A cysteine sits at the heart of this site, on a loop that runs into a short acidic strand, with a second cysteine and another acid on a loop close by. The target is SufU from Thalassotalea, a sulfur transfer protein that helps assemble iron-sulfur clusters. The binder is a small protein of 91 residues, whose first two helices and the loop between them face the target.

Target sequence: MGNQVQQAYTNGHNQGQHSLYQQAMLAHHKSPVGFEQEINVSHSADGVNPACGDEIRIDAELCDDHISHLAFFGDSCAICRASASMLCQFLRNQPVAQALAISQQLQLSLDKNLAFTGQMAEHFAPLGAVAKFPVRKQCALLPWSTLDKVLKKTLNESEV

Starting binder sequence: MRRLRRLLDRLSERVSEFEEVEIIALHDGVDDPEIYDQFRAIGKRARLLRRALRRSIREGDESLADAYERRLDRIVRQMTEFEAVVARARQ

Modelled complex:
Amino acid sequence: MGNQVQQAYTNGHNQGQHSLYQQAMLAHHKSPVGFEQEINVSHSADGVNPACGDEIRIDAELCDDHISHLAFFGDSCAICRASASMLCQFLRNQPVAQALAISQQLQLSLDKNLAFTGQMAEHFAPLGAVAKFPVRKQCALLPWSTLDKVLKKTLNESEV
Amino acid sequence: MRRLRRLLDRLSERVSEFEEVEIIALHDGVDDPEIYDQFRAIGKRARLLRRALRRSIREGDESLADAYERRLDRIVRQMTEFEAVVARARQ
């Protein structure tokens, strides 16, 4: 085994991990999940990043406290687009309450530059690279803060 | 309207390639925040041109096609030159 073998594996693993995150972000950029998809919209919200003018709209079809379908639209940078794609891919079919909790946990982790753990690490680790860049971080956050607006509408509607 | 649509298609393809370079740099350990500020600034110029192209196509107005092509050529040059800067930073 030896240090040479361990170091070569560690270097290859680190390089491979960066390649996997890079590949995931590129895939979401090239074939964004939910981008410009026509759905039966029940709830919708707009988001704008005032620093750069990125614009997004998130459309949702919400059925019985679950997210049946998600779509997004707008003229935004690649990081925002990839973040929205991950959002649409992983939150489809989630209960609204759980999707909101995931969204708020992800936003806290990016905002505070905290390590992703558990399911967050499994699904969203490629977004972690932006946490140290304040301008790019806001691009990744925009779809999630916009989703919060969509989902919080259902909480207001369920109250009498 | 074929010329304006060809300009829009050319811009959109070039923007997609430029955005891929940013994603690669981000996960390849390029940590200089000024590099990402420049990606945003150049990207904004491209999006403004894209909005202008879309407006002229919607309005059926080809009178600015030469000006749009000159803006597009400058943006493409800027993207290409900046990508060389990014490639050196990745080393």
């Amino acid at each position: 085994m030896g240090n040479q073998v361990q170091q070569a594996y560690t270097n290859g693993h680190n390089q491979g991990q960066h390649s996997l995150y890079q590949q995931a972000m590129l895939a979401h950029h090239k074939s964004p999940v939910g981008f410009e998809q026509e759905i039966n919209v029940s709830h919708s919200a707009d988001g704008v990043n005032p620093a750069c003018g990125d614009e997004i709209r998130i459309d949702a079809e919400l059925c019985d406290d679950h997210i049946s379908h998600l779509a997004f639209f707008g003229d935004s940078c690649a990081i925002c687009r990839a973040s929205a794609s991950m959002l649409c891919q992983f939150l489809r079919n989630q209960p609204v309450a759980q999707a909101l909790a995931i969204s708020q946990q992800l936003q806290l982790s990016l905002d505070k530059n905290l390590a992703f753990t558990g399911q967050m690490a499994e699904h969203f680790a490629p977004l972690g690279a932006v946490a140290k860049f304040p301008v790019r971080k806001q691009c990744a956050l925009l779809p999630w803060s916009t989703l919060d607006k969509v989902l919080k509408k259902t909480l207001n509607e369920s109250e009498v | 309207m074929r010329r304006l649509r060809r300009l829009l298609d050319r811009l959109s393809e070039r923007v997609s390639e430029f955005e891929e370079v940013e994603i690669i740099a981000l996960h390849d350990g390029v940590d200089d925040p000024e590099i990402y500020d420049q990606f945003r600034a150049i990207g904004k110029r491209a999006r403004l041109l894209r909005r202008a192209l879309r407006r002229s196509i919607r309005e059926g107005d080809e009178s600015l096609a030469d000006a749009y092509e000159r803006r597009l050529d400058r943006i493409v040059r800027q993207m290409t030159e900046f990508e060389a800067v990014v490639a050196r930073a990745r080393q």

The central cysteine is Cys52. Beside it lie the target's Asp54, Glu55, Asp75 and Cys77, which face a row of arginines on the binder's helix 2. Helix 1 lies against a greasier surface around the target's Met25, Leu26, Ala129 and Val130. All structures here are modelled, and every change in binding is a computed estimate, not a laboratory result. The starting design serves as the first current lead.

Is phenylalanine in place of Arg47, on helix 2, likely to strengthen binding? No, it probably weakens it, and the starting design remains the current lead. Arg47 forms a salt bridge with the target's Asp54 and rests against Asp75; phenylalanine keeps only the Asp75 contact. The likely reason is charge: an aromatic ring cannot pair with an acid as arginine does.

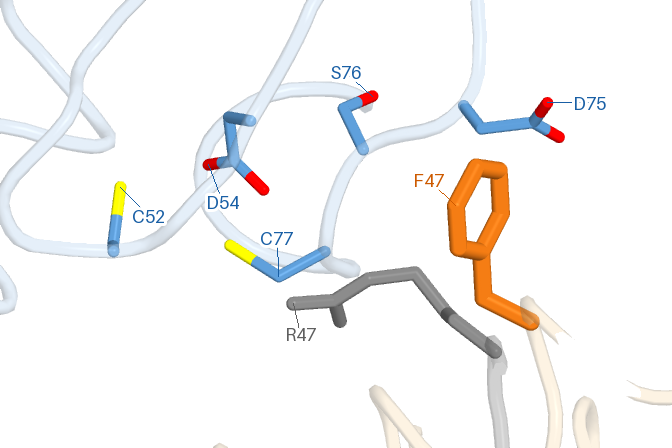
Close-up of phenylalanine in place of Arg47, with the old side chain in gray, the new one in orange and the target's Cys52, Asp54, Asp75, Ser76 and Cys77 in blue. Each close-up shows one of several predicted models, with close polar atoms joined by dashes; some don't hold up in repeat predictions, and the text doesn't count them.

Would the variant with isoleucine in place of Leu53, on helix 2, be a stronger or a weaker candidate for binding the target? Stronger, it seems, so it becomes the current lead. Neither side chain has a steady contact with the target. Elsewhere, Lys44 gains a hydrogen bond to the backbone of the target's Pro50 and a contact with Cys52, and Arg47 reaches Cys77. The replacement may act indirectly, through the binder's own packing, but the contacts don't show how.

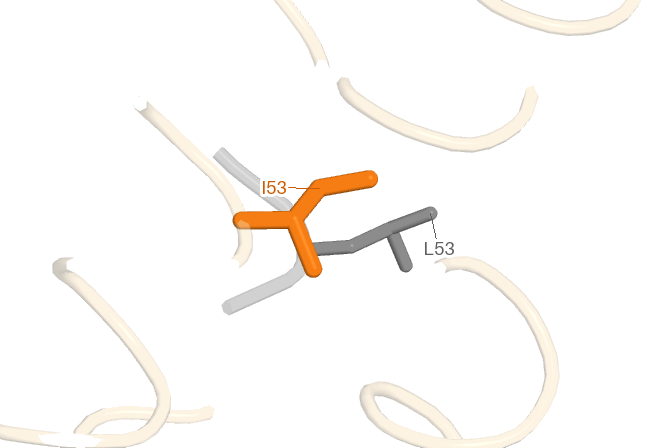
Close-up of isoleucine in place of Leu53, with no target residue near enough to be drawn.

Would proline in place of Arg54, further along helix 2, disrupt binding to the target? Yes, binding is predicted to suffer, and the isoleucine variant stays the current lead. Arg54 forms a salt bridge with the target's Asp75, while proline touches nothing there. Lys44 also loses Pro50 and Cys52, although His27 and Asp28 gain contacts with the target's His18 and Gln22. Proline has no charge to offer Asp75 and fits poorly inside a helix, which probably explains the loss.

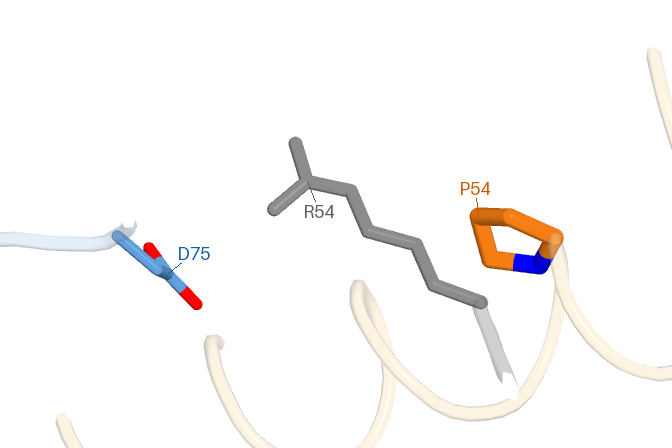
Close-up of proline in place of Arg54, with the target's Asp75 drawn.

Is a pair of replacements, leucine for Glu20 on helix 1 and tyrosine for Asp28 in the loop, likely to strengthen binding? No, it probably weakens it greatly, and the current lead is unchanged. Glu20 lies against the target's Leu26 and forms a salt bridge with Lys30; leucine covers Leu26 and His29 but gives up the charge pair. Position 28 only grazes Gln22 either way. The lost salt bridge is a plausible cause, though the two replacements are not separated.

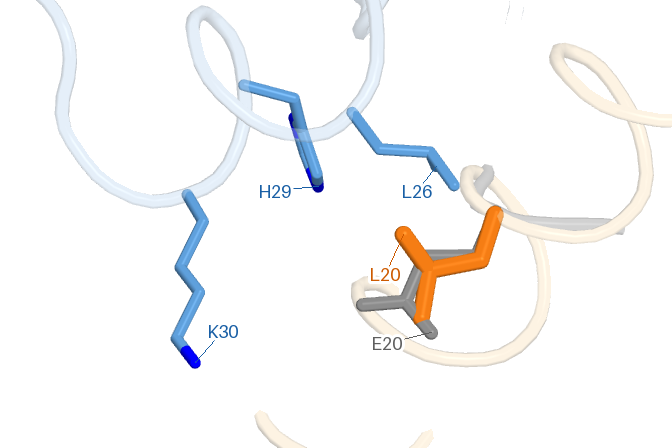
Close-up of leucine in place of Glu20, with the target's Leu26, His29 and Lys30 drawn.

Would the variant with asparagine in place of Glu20, serine in place of Ile24 and histidine in place of Arg51 be a stronger or a weaker candidate? Much weaker, it seems, so the lead holds. Asparagine trades the salt bridge with the target's Lys30 for a hydrogen bond to His29. Serine keeps a hydrogen bond to Gln22 but not Ile24's packing. Arg51, on helix 2, pairs with both Glu55 and Asp75, whereas histidine merely brushes Asp75. Weaker charge pairing may underlie the drop, but no single replacement can be blamed.

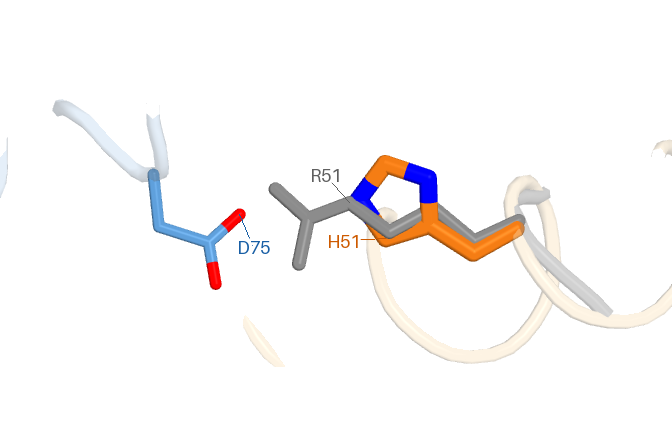
Close-up of histidine in place of Arg51, with the old binder laid onto the new pose and the target's Asp75 drawn.

Would glutamine in place of Ser16, on helix 1, disrupt binding to the target? No, predicted binding looks undisturbed, and with no gain the current lead stays. Serine just grazes the target's His29, while the longer glutamine packs against it and forms a hydrogen bond. Glu19 gains a hydrogen bond to His29 too. The contacts don't explain why these additions bring no predicted benefit.

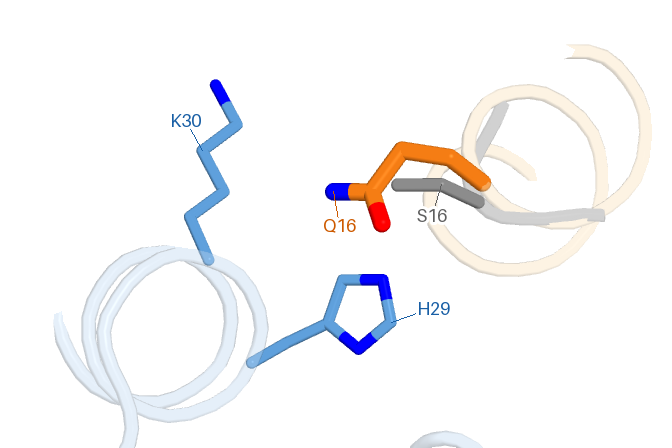
Close-up of glutamine in place of Ser16, with the target's His29 and Lys30 drawn.

Is a triple replacement, phenylalanine for Leu26 on helix 1, glutamine for Tyr36 and phenylalanine for Arg47 on helix 2, likely to strengthen binding? No, it probably weakens it by a large margin, and the lead is kept. Phenylalanine at 26 leaves the target's Ala129 and Val130 for Ile79 and Arg136, and glutamine at 36 loses Arg136. At 47, the salt bridge with Asp54 and the hydrogen bond to the backbone of Cys52 both vanish. That lost charge probably contributes, since the same replacement at 47 is predicted to hurt alone in the starting design; the other two remain unresolved.

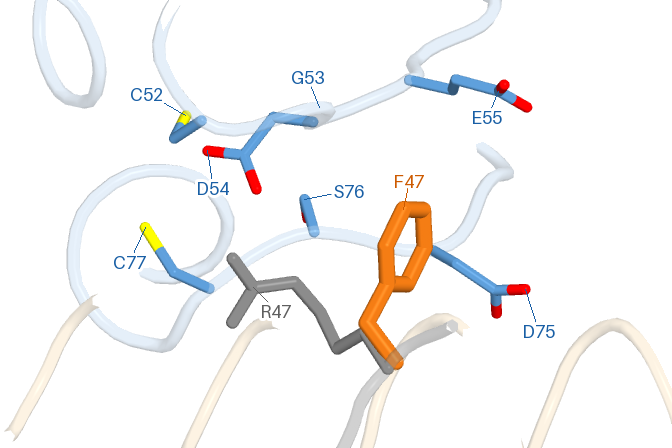
Close-up of phenylalanine in place of Arg47, with the target's Cys52, Gly53, Asp54, Glu55, Asp75, Ser76 and Cys77 drawn.

Would the variant with glutamine in place of Glu22, on helix 1, and phenylalanine in place of Arg51, on helix 2, be a stronger or a weaker candidate? Far weaker, it seems, and it is not carried forward. Glutamine turns a salt bridge with the target's Arg136 into a hydrogen bond. Phenylalanine finds no steady contact where Arg51 had bound Gly53, Glu55 and Asp75. Both replacements remove a charge that faces its opposite, a likely cause that the pair cannot apportion.

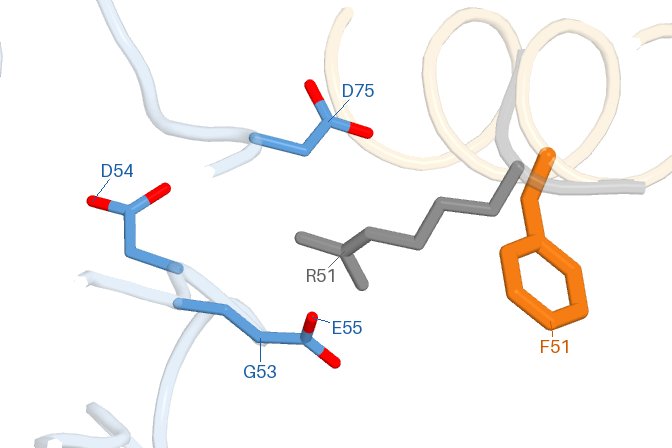
Close-up of phenylalanine in place of Arg51, with the target's Gly53, Asp54, Glu55 and Asp75 drawn.

Would serine in place of Asp37, on helix 2, disrupt binding to the target? Yes, the predicted loss is large, and the current lead stands. Asp37 only skims the target's Val135, and serine does not touch it. Further off, Asp31 loses its salt bridge with Lys132 and Leu26 loses Val130, while Arg47 gains a salt bridge with Asp75. Removing the negative charge may act at a distance, but the contacts at position 37 don't account for so large an effect.

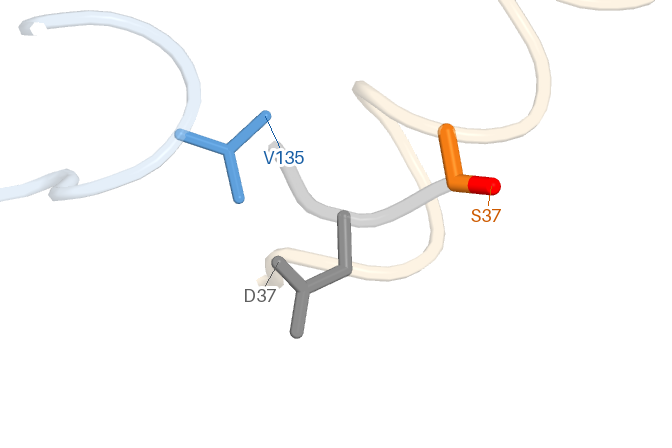
Close-up of serine in place of Asp37, with the target's Val135 drawn.

Is aspartate in place of Glu22, combined with glutamine for Lys44 and tryptophan for Arg47, likely to strengthen binding? No, it probably weakens it severely, and the lead does not change. Aspartate, on helix 1, preserves the salt bridge with the target's Arg136. On helix 2, glutamine loses Lys44's contacts with Pro50 and Cys52, and tryptophan keeps Asp75 but not Asp54, Cys52 or Cys77. Two positive charges disappear near an acidic patch, which fits the result without dividing the blame.

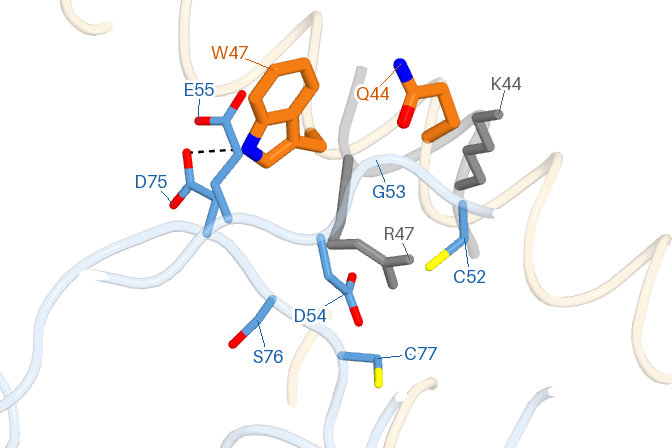
Close-up of tryptophan in place of Arg47 and glutamine in place of Lys44, with the target's Cys52, Gly53, Asp54, Glu55, Asp75, Ser76 and Cys77 drawn.

Would the variant with phenylalanine in place of His27, on helix 1, and arginine for Lys44 and asparagine for Arg47, on helix 2, be a stronger or a weaker candidate? Neither; it is predicted to be about equivalent, so the lead remains. Phenylalanine still covers the target's Tyr21, Gln22 and Met25, adding Val130 but losing the hydrogen bond to the backbone of Pro126. Arginine bonds to the backbone of Cys52, while asparagine retains only Asp75. The binder also shifts in its modelled pose. Keeping an aromatic ring at 27 and a positive charge at 44 may offset the loss at 47.

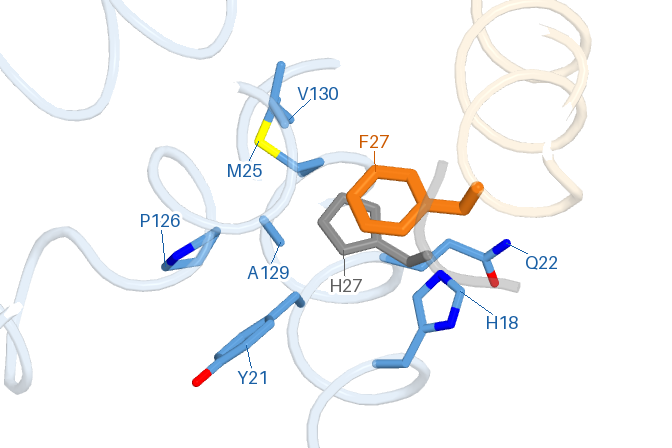
Close-up of phenylalanine in place of His27, with the target's His18, Tyr21, Gln22, Met25, Pro126, Ala129 and Val130 drawn.

Would glutamate in place of Asp37 and phenylalanine in place of Leu48, both on helix 2, disrupt binding to the target? No, together they are predicted to enhance it, and this variant becomes the current lead. Glutamate still only skims the target's Val135, and phenylalanine just reaches Gly53. Asp28 gains a hydrogen bond to Gln22. Glutamate keeps the negative charge at 37, which may matter, but the share owed to each replacement is unknown.

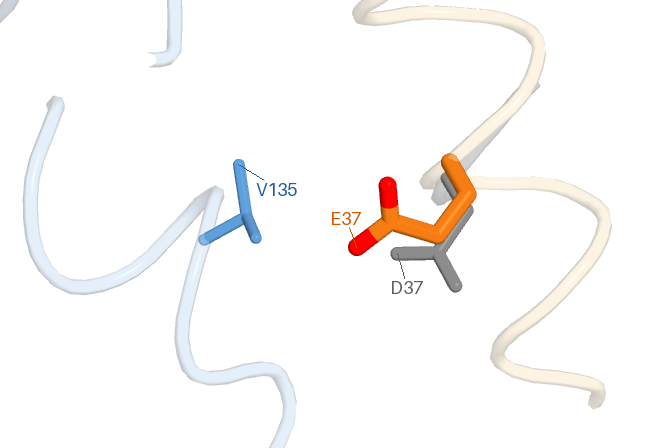
Close-up of glutamate in place of Asp37, with the target's Val135 drawn.

Is a trio of replacements, threonine for Val15 on helix 1, glycine for Gln38 on helix 2 and leucine for Phe82 on helix 3, likely to strengthen binding? Yes, likely, and the trio joins the current lead. None of these positions touches the target before or after. Leu26 gains the target's Ile79, while Asp28 loses Gln22 and Lys44 loses Gly53. Arg50 no longer sits close to the target's Arg81, so eased repulsion may help, though the contacts leave much unexplained.

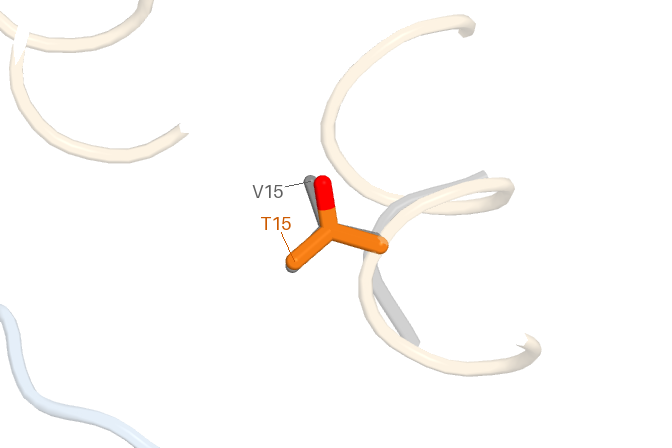
Close-up of threonine in place of Val15, with no target residue near enough to be drawn.

Would the variant with serine in place of Arg45, on helix 2, be a stronger or a weaker candidate? Neither; predicted binding is about the same, and the lead is retained. Arg45 has no steady contact with the target, nor does serine, and no other contact changes. This arginine probably sits too far from the target's acids for its charge to count.

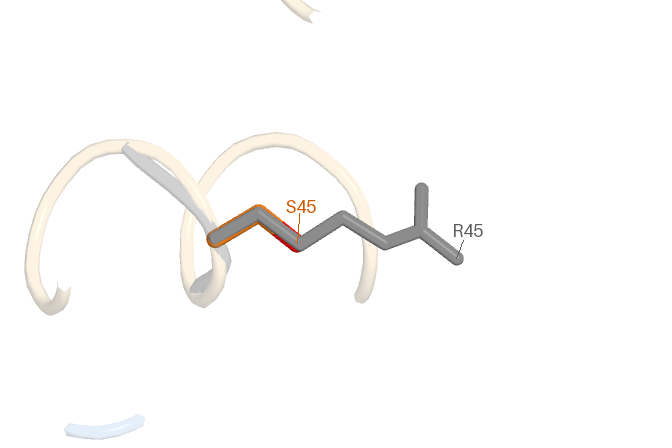
Close-up of serine in place of Arg45, with no target residue near enough to be drawn.

Would phenylalanine in place of Arg40, leucine in place of Arg47 and serine in place of Arg51, all on helix 2, disrupt binding to the target? Yes, binding is predicted to weaken, and the lead survives. Phenylalanine still covers the target's Ala51, Cys52 and Val135, and adds Arg136 and Cys139, but loses the hydrogen bond to Ala51's backbone. Leucine keeps only Asp75, and serine touches nothing. Losing three positive charges beside acids probably outweighs the added greasy contact, though the three are not separated.

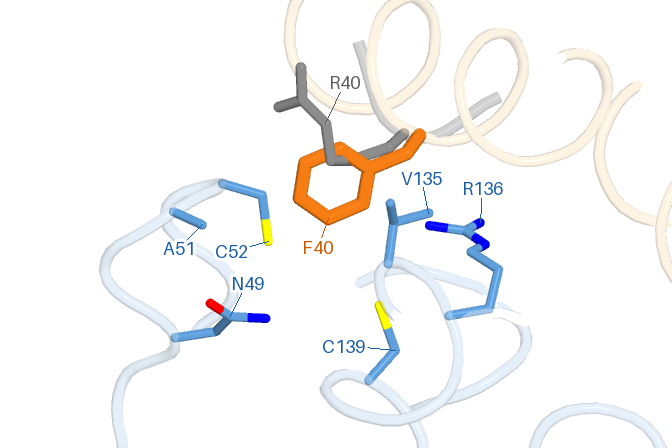
Close-up of phenylalanine in place of Arg40, with the target's Asn49, Ala51, Cys52, Val135, Arg136 and Cys139 drawn.

Is valine in place of Pro33, near the start of helix 2, likely to strengthen binding? No, it probably weakens it, and the current lead stays as it is. Pro33 lightly touches the target's Phe133, and valine does not. Nearby, Asp31 loses its salt bridge with Lys132 and Tyr36 loses Phe133, while Glu22 and Ile23 gain contacts with Arg136 and Ala78. Proline's rigidity may help hold the loop in place.

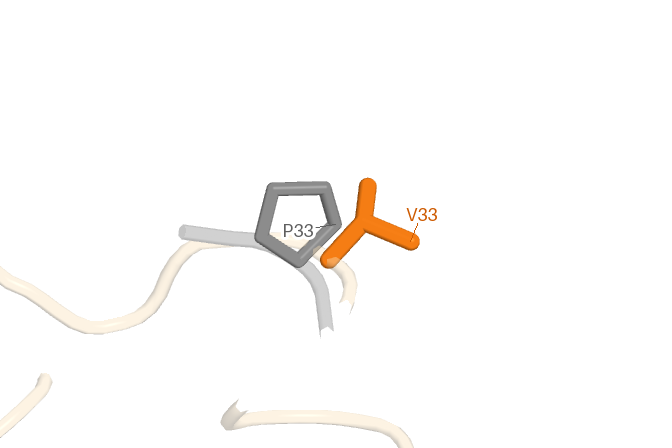
Close-up of valine in place of Pro33, with the old binder laid onto the new pose and no target residue near enough to be drawn.

The overall best is therefore the lead carrying six replacements: threonine at 15, glutamate at 37, glycine at 38, phenylalanine at 48, isoleucine at 53 and leucine at 82. It is predicted to bind far better than the starting design.

Final binder sequence: MRRLRRLLDRLSERTSEFEEVEIIALHDGVDDPEIYEGFRAIGKRARFLRRAIRRSIREGDESLADAYERRLDRIVRQMTELEAVVARARQ

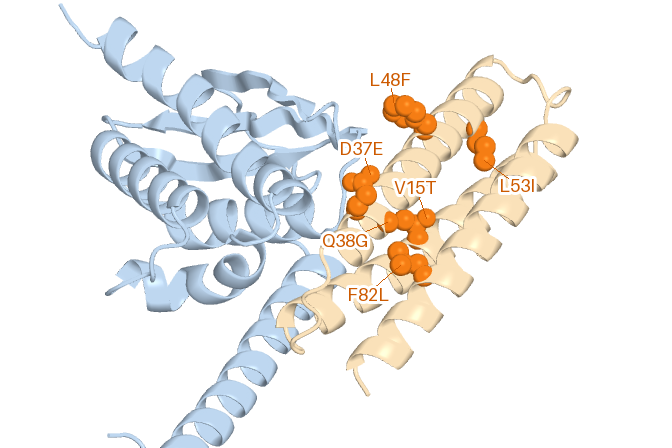
The whole final complex, with the target in pale blue, the binder in pale orange and the side chains that differ from the start as orange spheres.

What does this target want from a binder? Above all, the predictions favor positive charge opposite its acids. Arginine at 47 serves Asp54 and Cys52, and phenylalanine there is predicted to hurt even alone; asparagine is tolerated only in one combination. Arginines at 51 and 54 answer Glu55 and Asp75, though the evidence at 51 comes only from combinations. Position 44 appears to suit lysine or arginine better than glutamine, again with that doubt.

On helix 1, an aromatic side chain at 27 suits the surface around Tyr21 and Met25, and leucine at 26 fits beside Ala129 and Val130. Acids at 20 and 22 pair with Lys30 and Arg136, but their separate worth is untested. An acid at 37 seems worth keeping despite its faint contact, as does proline at 33. The predictions advise against swapping the arginines facing the acids for greasy side chains, and against putting proline inside helix 2. They also suggest that new contacts alone promise little, as at 16, and that residues away from the interface can still matter.